Substitutions in a Minibinder Against Phosphoribosylglycinamide Formyltransferase 1

The target is human phosphoribosylglycinamide formyltransferase 1, and the sequence shown may be one domain of it.

Target sequence: MGRGPIVFVTEGGEHIWAIINSLADRFGPFTVVLETPYAKRELLIRRARKLGWFSVIGQLGTMVLIRIGKRLLNGSIERIVAEEKLETRPRAGQEIVSVSSADGPELAETVRRLEPAVVFLAGCRLVSASTLAGIPCPVVNYHSGINPKYRGMNGGYWALATGDRENFGSTVHLVDAGVDTDAVLYQSRGTPGKSDTIASYAMRQAAFSRDICAKAIEDALSGTLAPIDTGLPSRQWYHPTVWGYLWTGIRRGVW

Starting minibinder sequence: EEPRFEITYEDLRKVFERAKGAKSPQEFMLYLSLFSALFFFRRFGLKLSREDVEELKEEYREAFEAFGLDFSDMEELFDELFNN

Co-folded model of the target and the binder:
């Protein structure tokens, strides 16, 4: 069990494990901090307070469709995994530290103990300024969307749904406590496969984004992290409602 | 091999009829959310396993509970549609 220069923070997911395992091939084994997702009821209540009950009910349909669709559309995801030779599960012997939340003292304590050169976030809850203050090394995040234009949820889907296919891709960016300081480090752009849907876009994006994740880590290790200005407008996106998703699919063929 | 459930037009009709009897706007929209998900599964010929049906039911039960709604009518609908 090697102690690497990386601490990787996530709630999990097959496309995230594809990135983790790719990075382990490049940098050697490292610790993964695995957070407990919000309870479903708690998540619904939090979202309803922020977005209103109508939107949350519509998003429920899409969330169910994506989750069940992944199992039912397994052939499309399996094709991506085979074509790109991805490893989508934890490897035997993977060092995992379980925490109740990525945001809070447990993460800072883990970072203090392990003394990594970089903390890498992907597919986890937002990390507050107070938690970040306890982390003395660079913090970067992998996002399945071209930031700042496709911040939030389903960035690959929204790029396609709005007719902005050239911005189907992913971003690695700095994580900072301040407004306008989550600065882009690298972006990768690609093309969805003909059979890809909202259930498989994230896997496709992860597959062509492995190199930008590695580049950001190399820069962190060498102290050469250098944000760029994308020139793109900023917009926050949310899960589509199931009604909006069906309408767009029928009208534009984007699924 | 696990049973697989195909969503029929009759299944969609039954969901819509239950939605018309909803006692609140939240309940009505929850039925329409379910209708839309099942419509997608039918549209793309996707068959649900017993596990998929139970997951779908549990997701909606949790949503009803979060909004303080009685799930018994939708639970009865699931039993009717999937003969569980």
């Amino acid at each position: 069990m090697g102690r690497g220069p990386i601490v990787f923070v996530t709630e999990g997911g097959e496309h995230i494990w594809a990135i983790i395992n790719s990075l382990a091939d490049r940098f050697g084994p490292f610790t993964v901090v695995l957070e407990t997702p919000y309870a479903k009821r708690e998540l619904l209540i939090r979202r309803a307070r922020k977005l209103g009950w109508f939107s949350v009910i519509g998003q429920l349909g899409t969330m169910v469709l994506i989750r069940i669709g992944k199992r039912l559309l397994n052939g499309s995801i399996e094709r991506i995994v085979a074509e790109e030779k991805l490893e989508t599960r934890p490897r035997a012997g993977q060092e995992i530290v379980s925490v109740s939340s990525a945001d809070g003292p447990e993460l800072a304590e883990t970072v203090r103990r392990l003394e990594p050169a970089v903390v890498f976030l992907a597919g986890c809850r937002l990390v507050s300024a107070s938690t970040l203050a306890g982390i003395p090394c660079p913090v970067v995040n992998y996002h399945s969307g071209i930031n700042p234009k496709y911040r939030g949820m389903n960035g690959g889907y929204w790029a396609l749904a709005t007719g902005d296919r050239e911005n189907f891709g992913s971003t690695v960016h700095l994580v900072d406590a301040g407004v306008d300081t989550d600065a882009v480090l690298y972006q990768s752009r690609g093309t969805p496969g003909k059979s890809d849907t909202i259930a498989s876009y994230a896997m496709r994006q992860a597959a062509f984004s492995r190199d930008i994740c590695a580049k950001a880590i190399e820069d962190a290790l060498s102290g050469t992290l250098a944000p760029i200005d994308t020139g793109l407008p900023s917009r926050q996106w949310y899960h589509p409602t199931v009604w909006g998703y069906l309408w767009t699919g029928i009208r534009r063929g984007v699924w | 091999e696990e049973p697989r459930f195909e969503i029929t037009y009759e299944d969609l009709r039954k969901v819509f009829e239950r939605a018309k009897g909803a006692k609140s706007p939240q309940e009505f929209m929850l039925y329409l959310s379910l209708f839309s998900a099942l419509f997608f599964f039918r549209r793309f010929g996707l068959k649900l396993s017993r596990e998929d049906v139970e997951e779908l039911k549990e997701e909606y039960r949790e949503a009803f509970e979060a909004f303080g709604l009685d799930f018994s009518d939708m639970e009865e609908l699931f039993d009717e549609l999937f003969n569980n």

Every structure and every outcome below was computed, not measured; no effect described here has been tested in a laboratory, and all of them are model-based predictions.

M29A + A37I + Y60F was made on the starting design, which served as the baseline. After these substitutions, the predicted affinity for the target was much higher. Met29, on the binder's helix 2, had packed against the target's Trp53, Phe54, Ile57 and Trp243; the smaller Ala29 kept all but Trp243, which the binder's Leu32 now contacted. Residue 37, also on helix 2, went from a faint contact with Val242 to packing on Gly61, Val64 and Leu65. Tyr60, on helix 3, had made only slight contact with Leu60 and Gly61, and Phe60 made none that lasted. The added greasy surface of Ile37 probably helped, though the three changes were not separated. This design became the baseline.

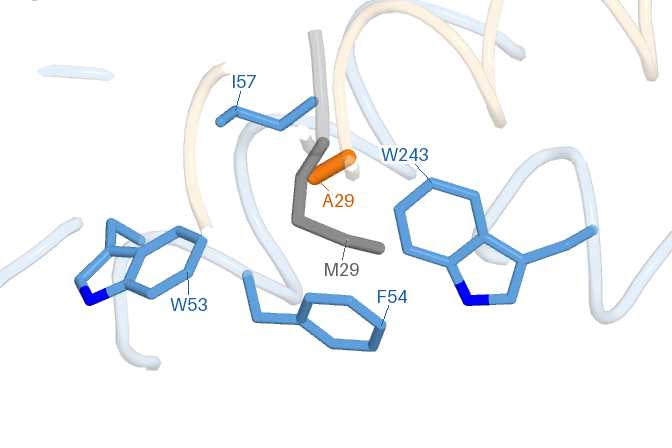
Close-up of M29A, with the old side chain in gray, the new one in orange and the target's Trp53, Phe54, Ile57 and Trp243 in blue. The close-ups each come from a single predicted structure, whose polar contacts are dashed; some don't hold up in repeat predictions, and the text doesn't count them.

A29L + R43N + L56P came next. In this variant, the predicted interaction with the target was greatly weakened. Leu29 kept the contacts of Ala29 and added Trp243, so lost contact at that position does not explain the result. On helix 2, Arg43 had lightly touched Trp255, and Asn43 did not hold even that. On helix 3, Pro56 still packed on Val64 and Ile68, but the binder's Asp52 lost its packing on Ile68 and Phe44 its packing on Trp255. Proline fits poorly inside a helix, which may have contributed. The baseline stayed as it was.

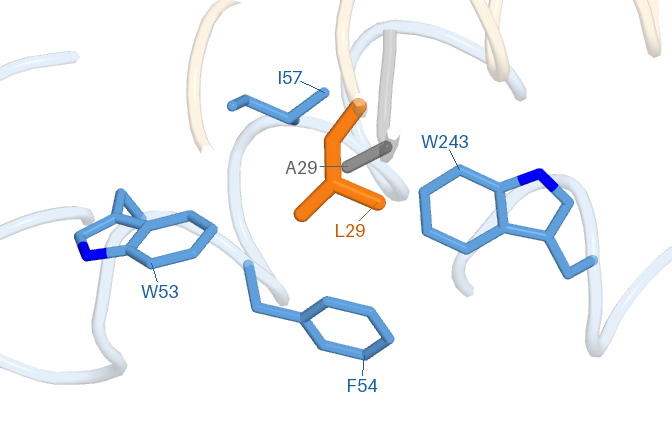
Close-up of A29L beside the target's Trp53, Phe54, Ile57 and Trp243.

L32M + F40N + D52N changed two helix 2 residues and one on helix 3. The computed verdict on this design was reduced binding, by a plain margin. Leu32 had packed on Trp243, which Met32 only grazed. Phe40 had packed on Leu65, Tyr245 and Trp255; the smaller, polar Asn40 lost Trp255. Asp52 had packed on Ile68 and formed a salt bridge with Arg71, while Asn52 kept only weak contacts there. The likely cost was an aromatic side chain gone from a greasy patch and a negative charge gone from beside an arginine, in shares that cannot be assigned. The baseline was kept.

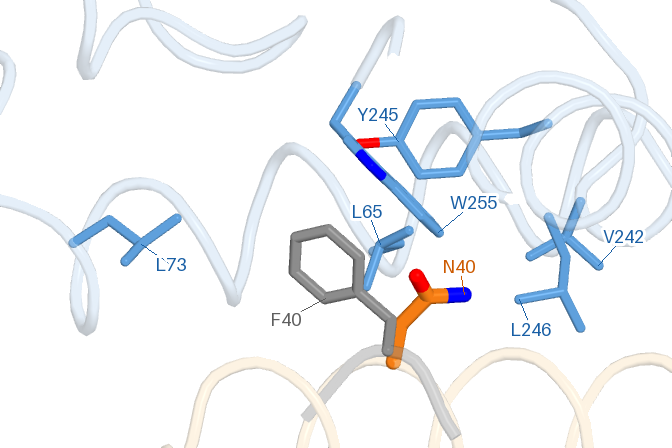
Close-up of F40N with the target's Leu65, Leu73, Val242, Tyr245, Leu246 and Trp255.

Q26M + I37V altered two positions on helix 2. The variant, set against the baseline, was predicted to be an equivalent binder of the target. Gln26 had packed on Trp53, and Met26 did the same. Val37 kept Gly61 but not the packing of Ile37 on Val64 and Leu65. Valine is still hydrophobic, only slightly smaller, which may be why the change was tolerated. With no gain predicted, the baseline did not move.

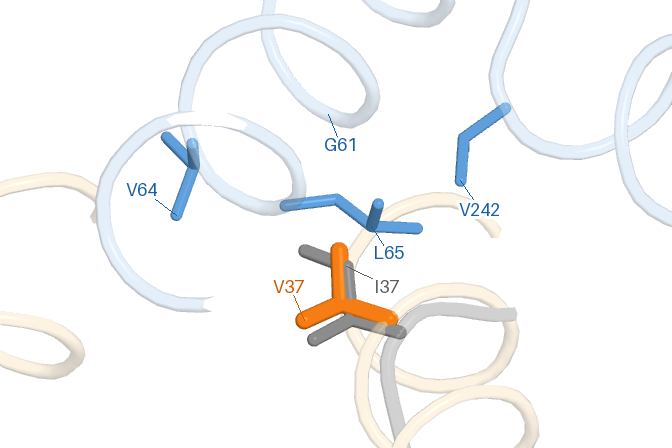
Close-up of I37V with the target's Gly61, Val64, Leu65 and Val242.

I37R + E59F + E62P put a positive charge on helix 2 and removed two negative ones from helix 3. After these substitutions, the predicted affinity for the target was far lower. In the baseline, Ile37 sat against Gly61, Val64 and Leu65, Glu59 formed salt bridges with Arg41 and Arg67, and Glu62 formed one with Arg41. The model could not place the variant on the target with any confidence, so its new contacts cannot be read. Losing two acids that faced arginines is a plausible part of the cause. The baseline remained.

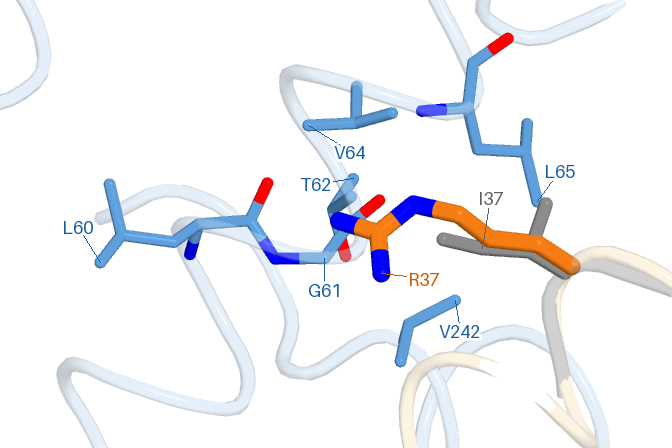
Close-up of I37R, with the variant laid onto the earlier design's pose, and the target's Leu60, Gly61, Thr62, Val64, Leu65 and Val242.

A29R + R43L was a pair on helix 2. In this variant, the predicted interaction with the target was weakened severely. Arg29 packed on Phe54, Ile57 and Trp243 but no longer on Trp53, and the neighboring Pro25 and Gln26 lost Trp53 as well. Leu43 packed on Trp255, where Arg43 had made only light contact. A long, charged side chain is probably a poor fit for this largely hydrophobic patch, and the better contact at position 43 did not make up for it. The baseline was unchanged.

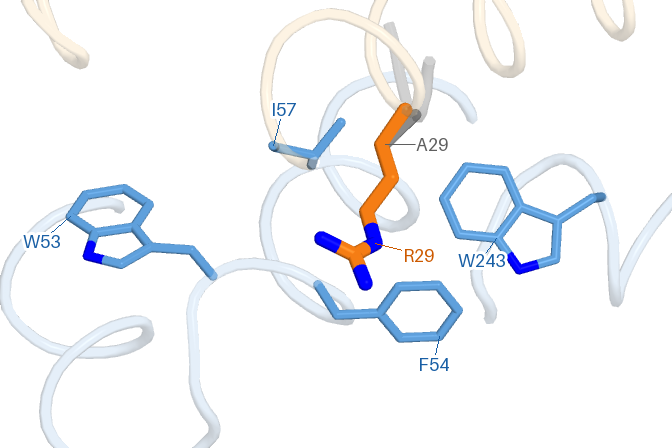
Close-up of A29R with the target's Trp53, Phe54, Ile57 and Trp243.

L30K + D52A + E55I touched helix 2 once and helix 3 twice. The computed verdict was much reduced binding. Leu30 had packed on Ile57, which Lys30 scarcely reached. Asp52 had paired with Arg71, and Glu55 with both Arg67 and Arg71; Ala52 packed on Leu72 and Ile55 on Arg71, with no salt bridge from either. The whole binder also shifted in its predicted position. Two acids lost from beside two arginines is a reasonable explanation, though Lys30 may share the blame. The baseline was retained.

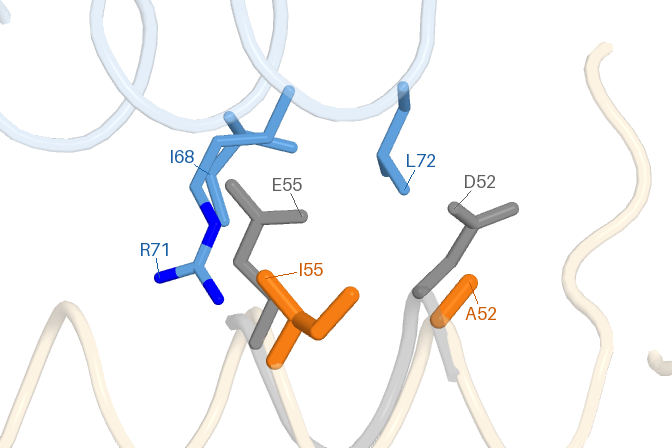
Close-up of E55I and D52A, with the old binder laid onto the new pose, and the target's Ile68, Arg71 and Leu72.

I37D + E55D + E62Y returned to position 37 and to the acids of helix 3. The variant, set against the baseline, was predicted to be a far weaker binder of the target. Ile37 had packed on Gly61, Val64 and Leu65, Glu55 had paired with Arg67 and Arg71, and Glu62 with Arg41. Again the model gave no trustworthy placement, so the new contacts are unknown. A charged aspartate in place of isoleucine on a hydrophobic patch likely counted against the design. The baseline stood.

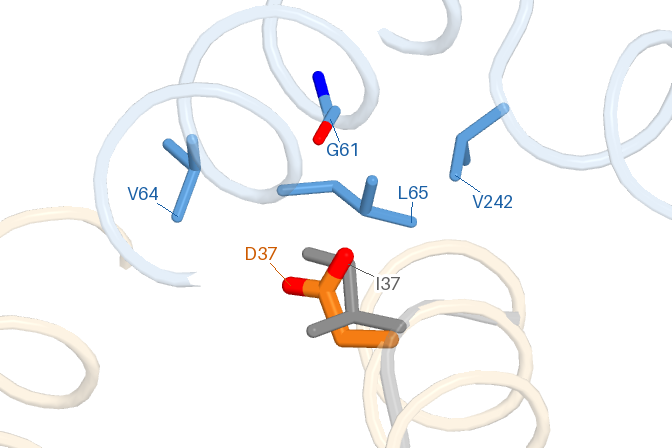
Close-up of I37D, with the variant laid onto the earlier design's pose, and the target's Gly61, Val64, Leu65 and Val242.

A29E + L32E + F44Y changed three helix 2 residues. After these substitutions, the predicted affinity for the target was far lower. Glu29 still touched Trp53, Phe54 and Ile57, and Tyr44 still packed on Trp255 as Phe44 had. Glu32, however, lost the packing of Leu32 on Trp243. Two negative charges set among aromatic and aliphatic side chains probably explain much of the loss. The baseline carried on.

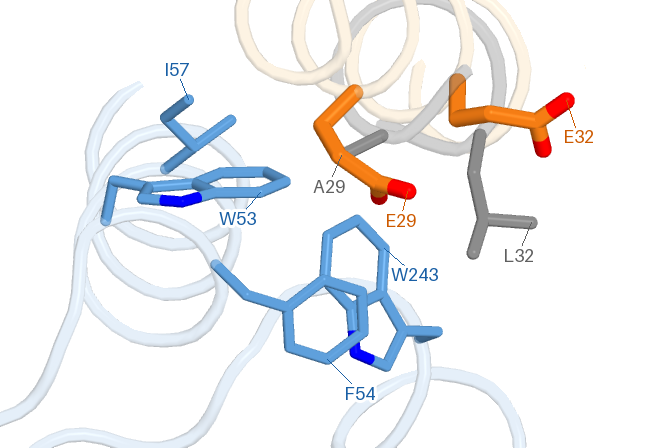
Close-up of A29E and L32E with the target's Trp53, Phe54, Ile57 and Trp243.

Q26H + E62D paired one change on helix 2 with one on helix 3. In this variant, the predicted interaction with the target was preserved. His26 kept Trp53 and added Ile57. Asp62, one carbon shorter than Glu62, lost the salt bridge with Arg41. The gain and the loss may have offset each other, or neither may matter much. The baseline was not replaced.

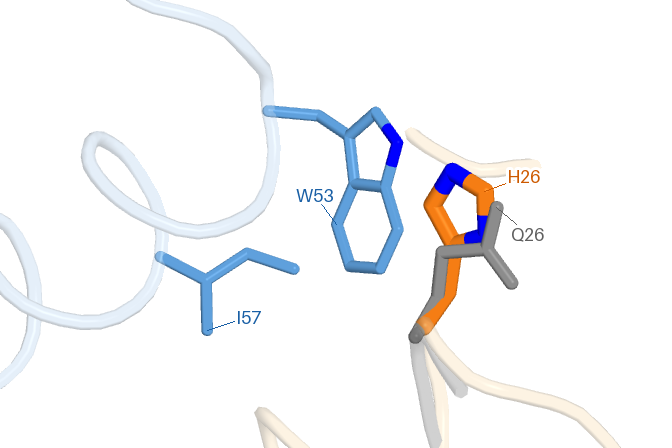
Close-up of Q26H with the target's Trp53 and Ile57.

P3E + R42E altered a residue in the loop near the start of the chain and one on helix 2. The computed verdict was improved binding, by a plain margin. Neither position touched the target before or after, and the only contact gained was between the binder's Phe40 and Leu73. The contacts therefore do not explain the result. The target's site is rich in lysine and arginine, so a more negative binder may be favored at a distance. This design became the new baseline.

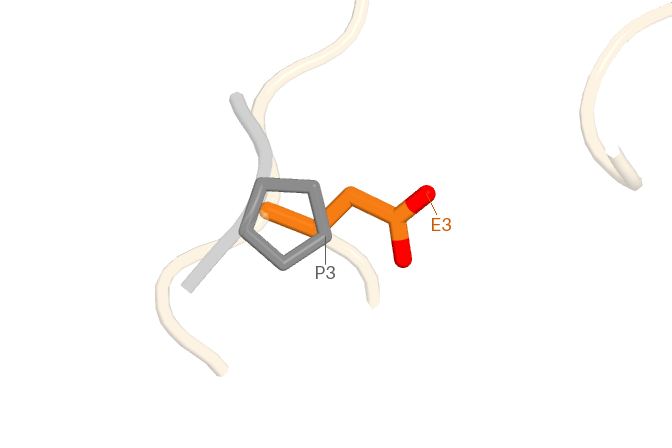
Close-up of P3E, where no target residue is close enough to be drawn.

A19L + Q26E + L30F changed one residue on helix 1 and two on helix 2. The variant, set against the baseline, was predicted to be a stronger binder of the target, again plainly so. Residue 19 had no contact with the target in either form. Glu26 kept the packing of Gln26 on Trp53, and Phe30 kept that of Leu30 on Ile57. Nearby, Phe28 came to pack on Phe54, and the side chain of Ser33 hydrogen-bonded to the backbone of Ile57. The larger, aromatic Phe30 may have helped, but the set was not taken apart. This design became the baseline.

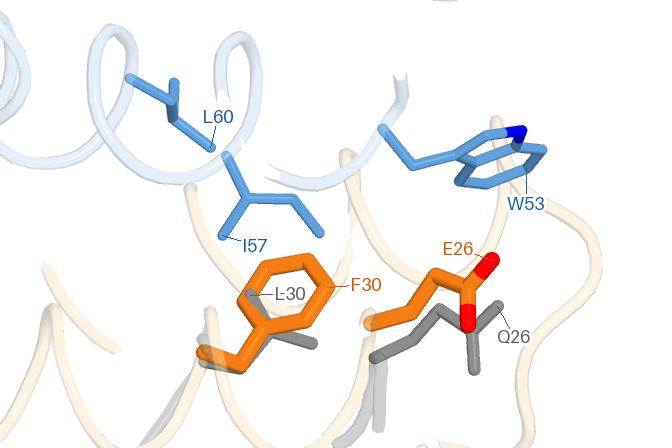
Close-up of Q26E and L30F with the target's Trp53, Ile57 and Leu60.

F30E + F44N + F67R replaced three phenylalanines, two on helix 2 and one on helix 3. After these substitutions, the predicted affinity for the target was far lower. Phe30 had packed on Ile57, Phe44 on Leu72 and Trp255, and Phe67 on Leu44, Ala48, Trp53 and Ile57. The model found no reliable placement for the variant. Swapping three aromatic side chains for polar or charged ones most likely stripped away much of the hydrophobic contact. The baseline held.

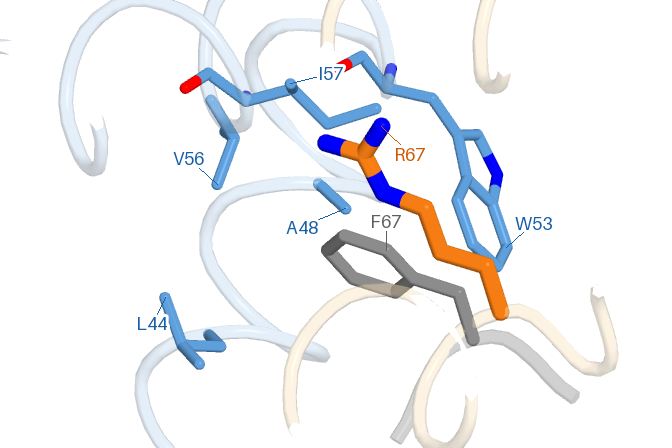
Close-up of F67R, with the variant laid onto the earlier design's pose, and the target's Leu44, Ala48, Trp53, Val56 and Ile57.

A29M + I37L was another helix 2 pair. In this variant, the predicted interaction with the target was weakened severely. Yet Met29 added Trp53 to the contacts of Ala29 with Phe54 and Ile57, and Leu37 added Val64 and Val242 to those of Ile37 with Gly61 and Leu65. Elsewhere, Phe28 lost Phe54, Phe41 lost Leu65 and Glu55 lost Ile68. Perhaps the bulkier Met29 crowded its neighbors, but the contacts do not settle it. The baseline was left in place.

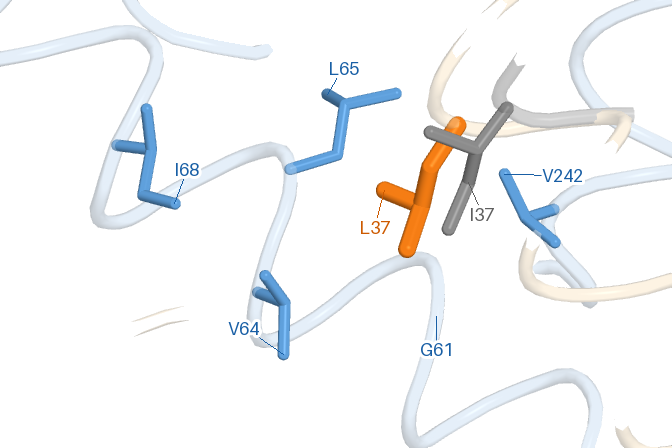
Close-up of I37L with the target's Gly61, Val64, Leu65, Ile68 and Val242.

F39L + K47Y + L48F covered the end of helix 2 and the loop after it. The computed verdict was unchanged binding. Leu39 packed on Leu246 as Phe39 had. Lys47 had hydrogen-bonded to Arg71 through its backbone; Tyr47 also hydrogen-bonded to Arg71 and packed on it. Phe48 packed on Ile68, which Leu48 had only brushed. Each new side chain kept or extended its contact, which fits the even result. The baseline was not displaced.

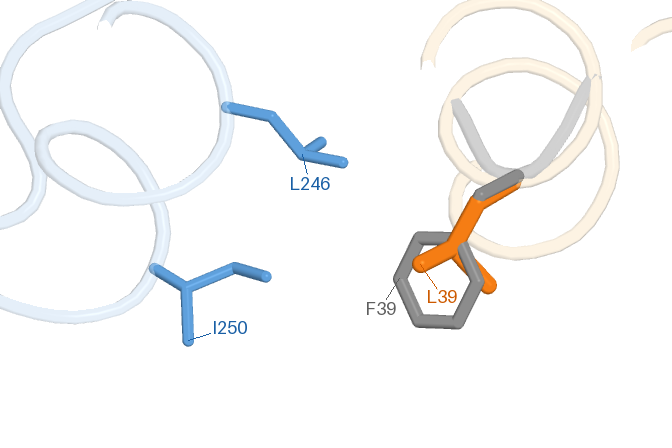
Close-up of F39L with the target's Leu246 and Ile250.

The best design overall was therefore the one that carried A19L + Q26E + L30F on top of the two earlier improvements, and it was predicted to bind far better than the starting design.

Final minibinder sequence: EEERFEITYEDLRKVFERLKGAKSPEEFAFYLSLFSILFFFERFGLKLSREDVEELKEEFREAFEAFGLDFSDMEELFDELFNN

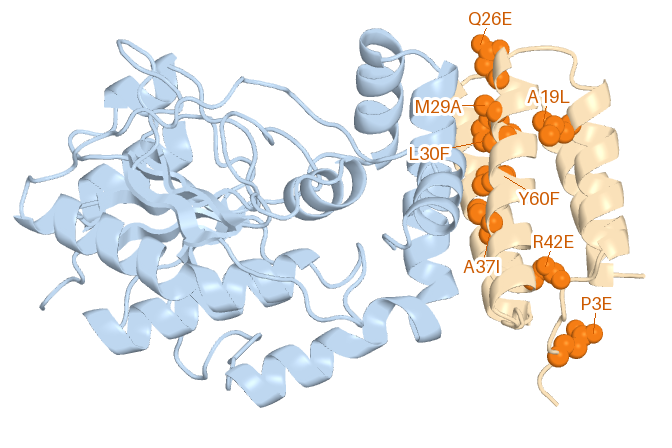
The whole final complex, with the target in pale blue, the binder in pale orange and the side chains that differ from the start shown as orange spheres.

This target presents a hydrophobic groove bordered by lysines and arginines, and the predictions favor a binder that matches both features. On helix 2, position 29 faces Trp53, Phe54 and Ile57, and alanine is favored there: every design that put leucine, methionine, arginine or glutamate in its place was predicted to be far weaker, though always alongside other changes. Position 37 suits isoleucine, with valine apparently tolerated; arginine, aspartate and even leucine appeared only in much weaker designs. Positions 30, 32, 40 and 44 call for hydrophobic side chains, largely aromatic, as does position 67 on helix 3. Position 26 is forgiving, having accepted glutamine, methionine, histidine and glutamate.

On helix 3, acids at positions 52, 55 and 59 face Lys40, Arg67 and Arg71, and designs that lost them were predicted to be weaker. Position 62 seems less strict, since aspartate there cost nothing visible. What to avoid is charge in the groove, proline within helix 3, and the loss of acids beside the target's arginines. Because most substitutions were tried in groups, these are leanings of the model, not proven rules for single residues.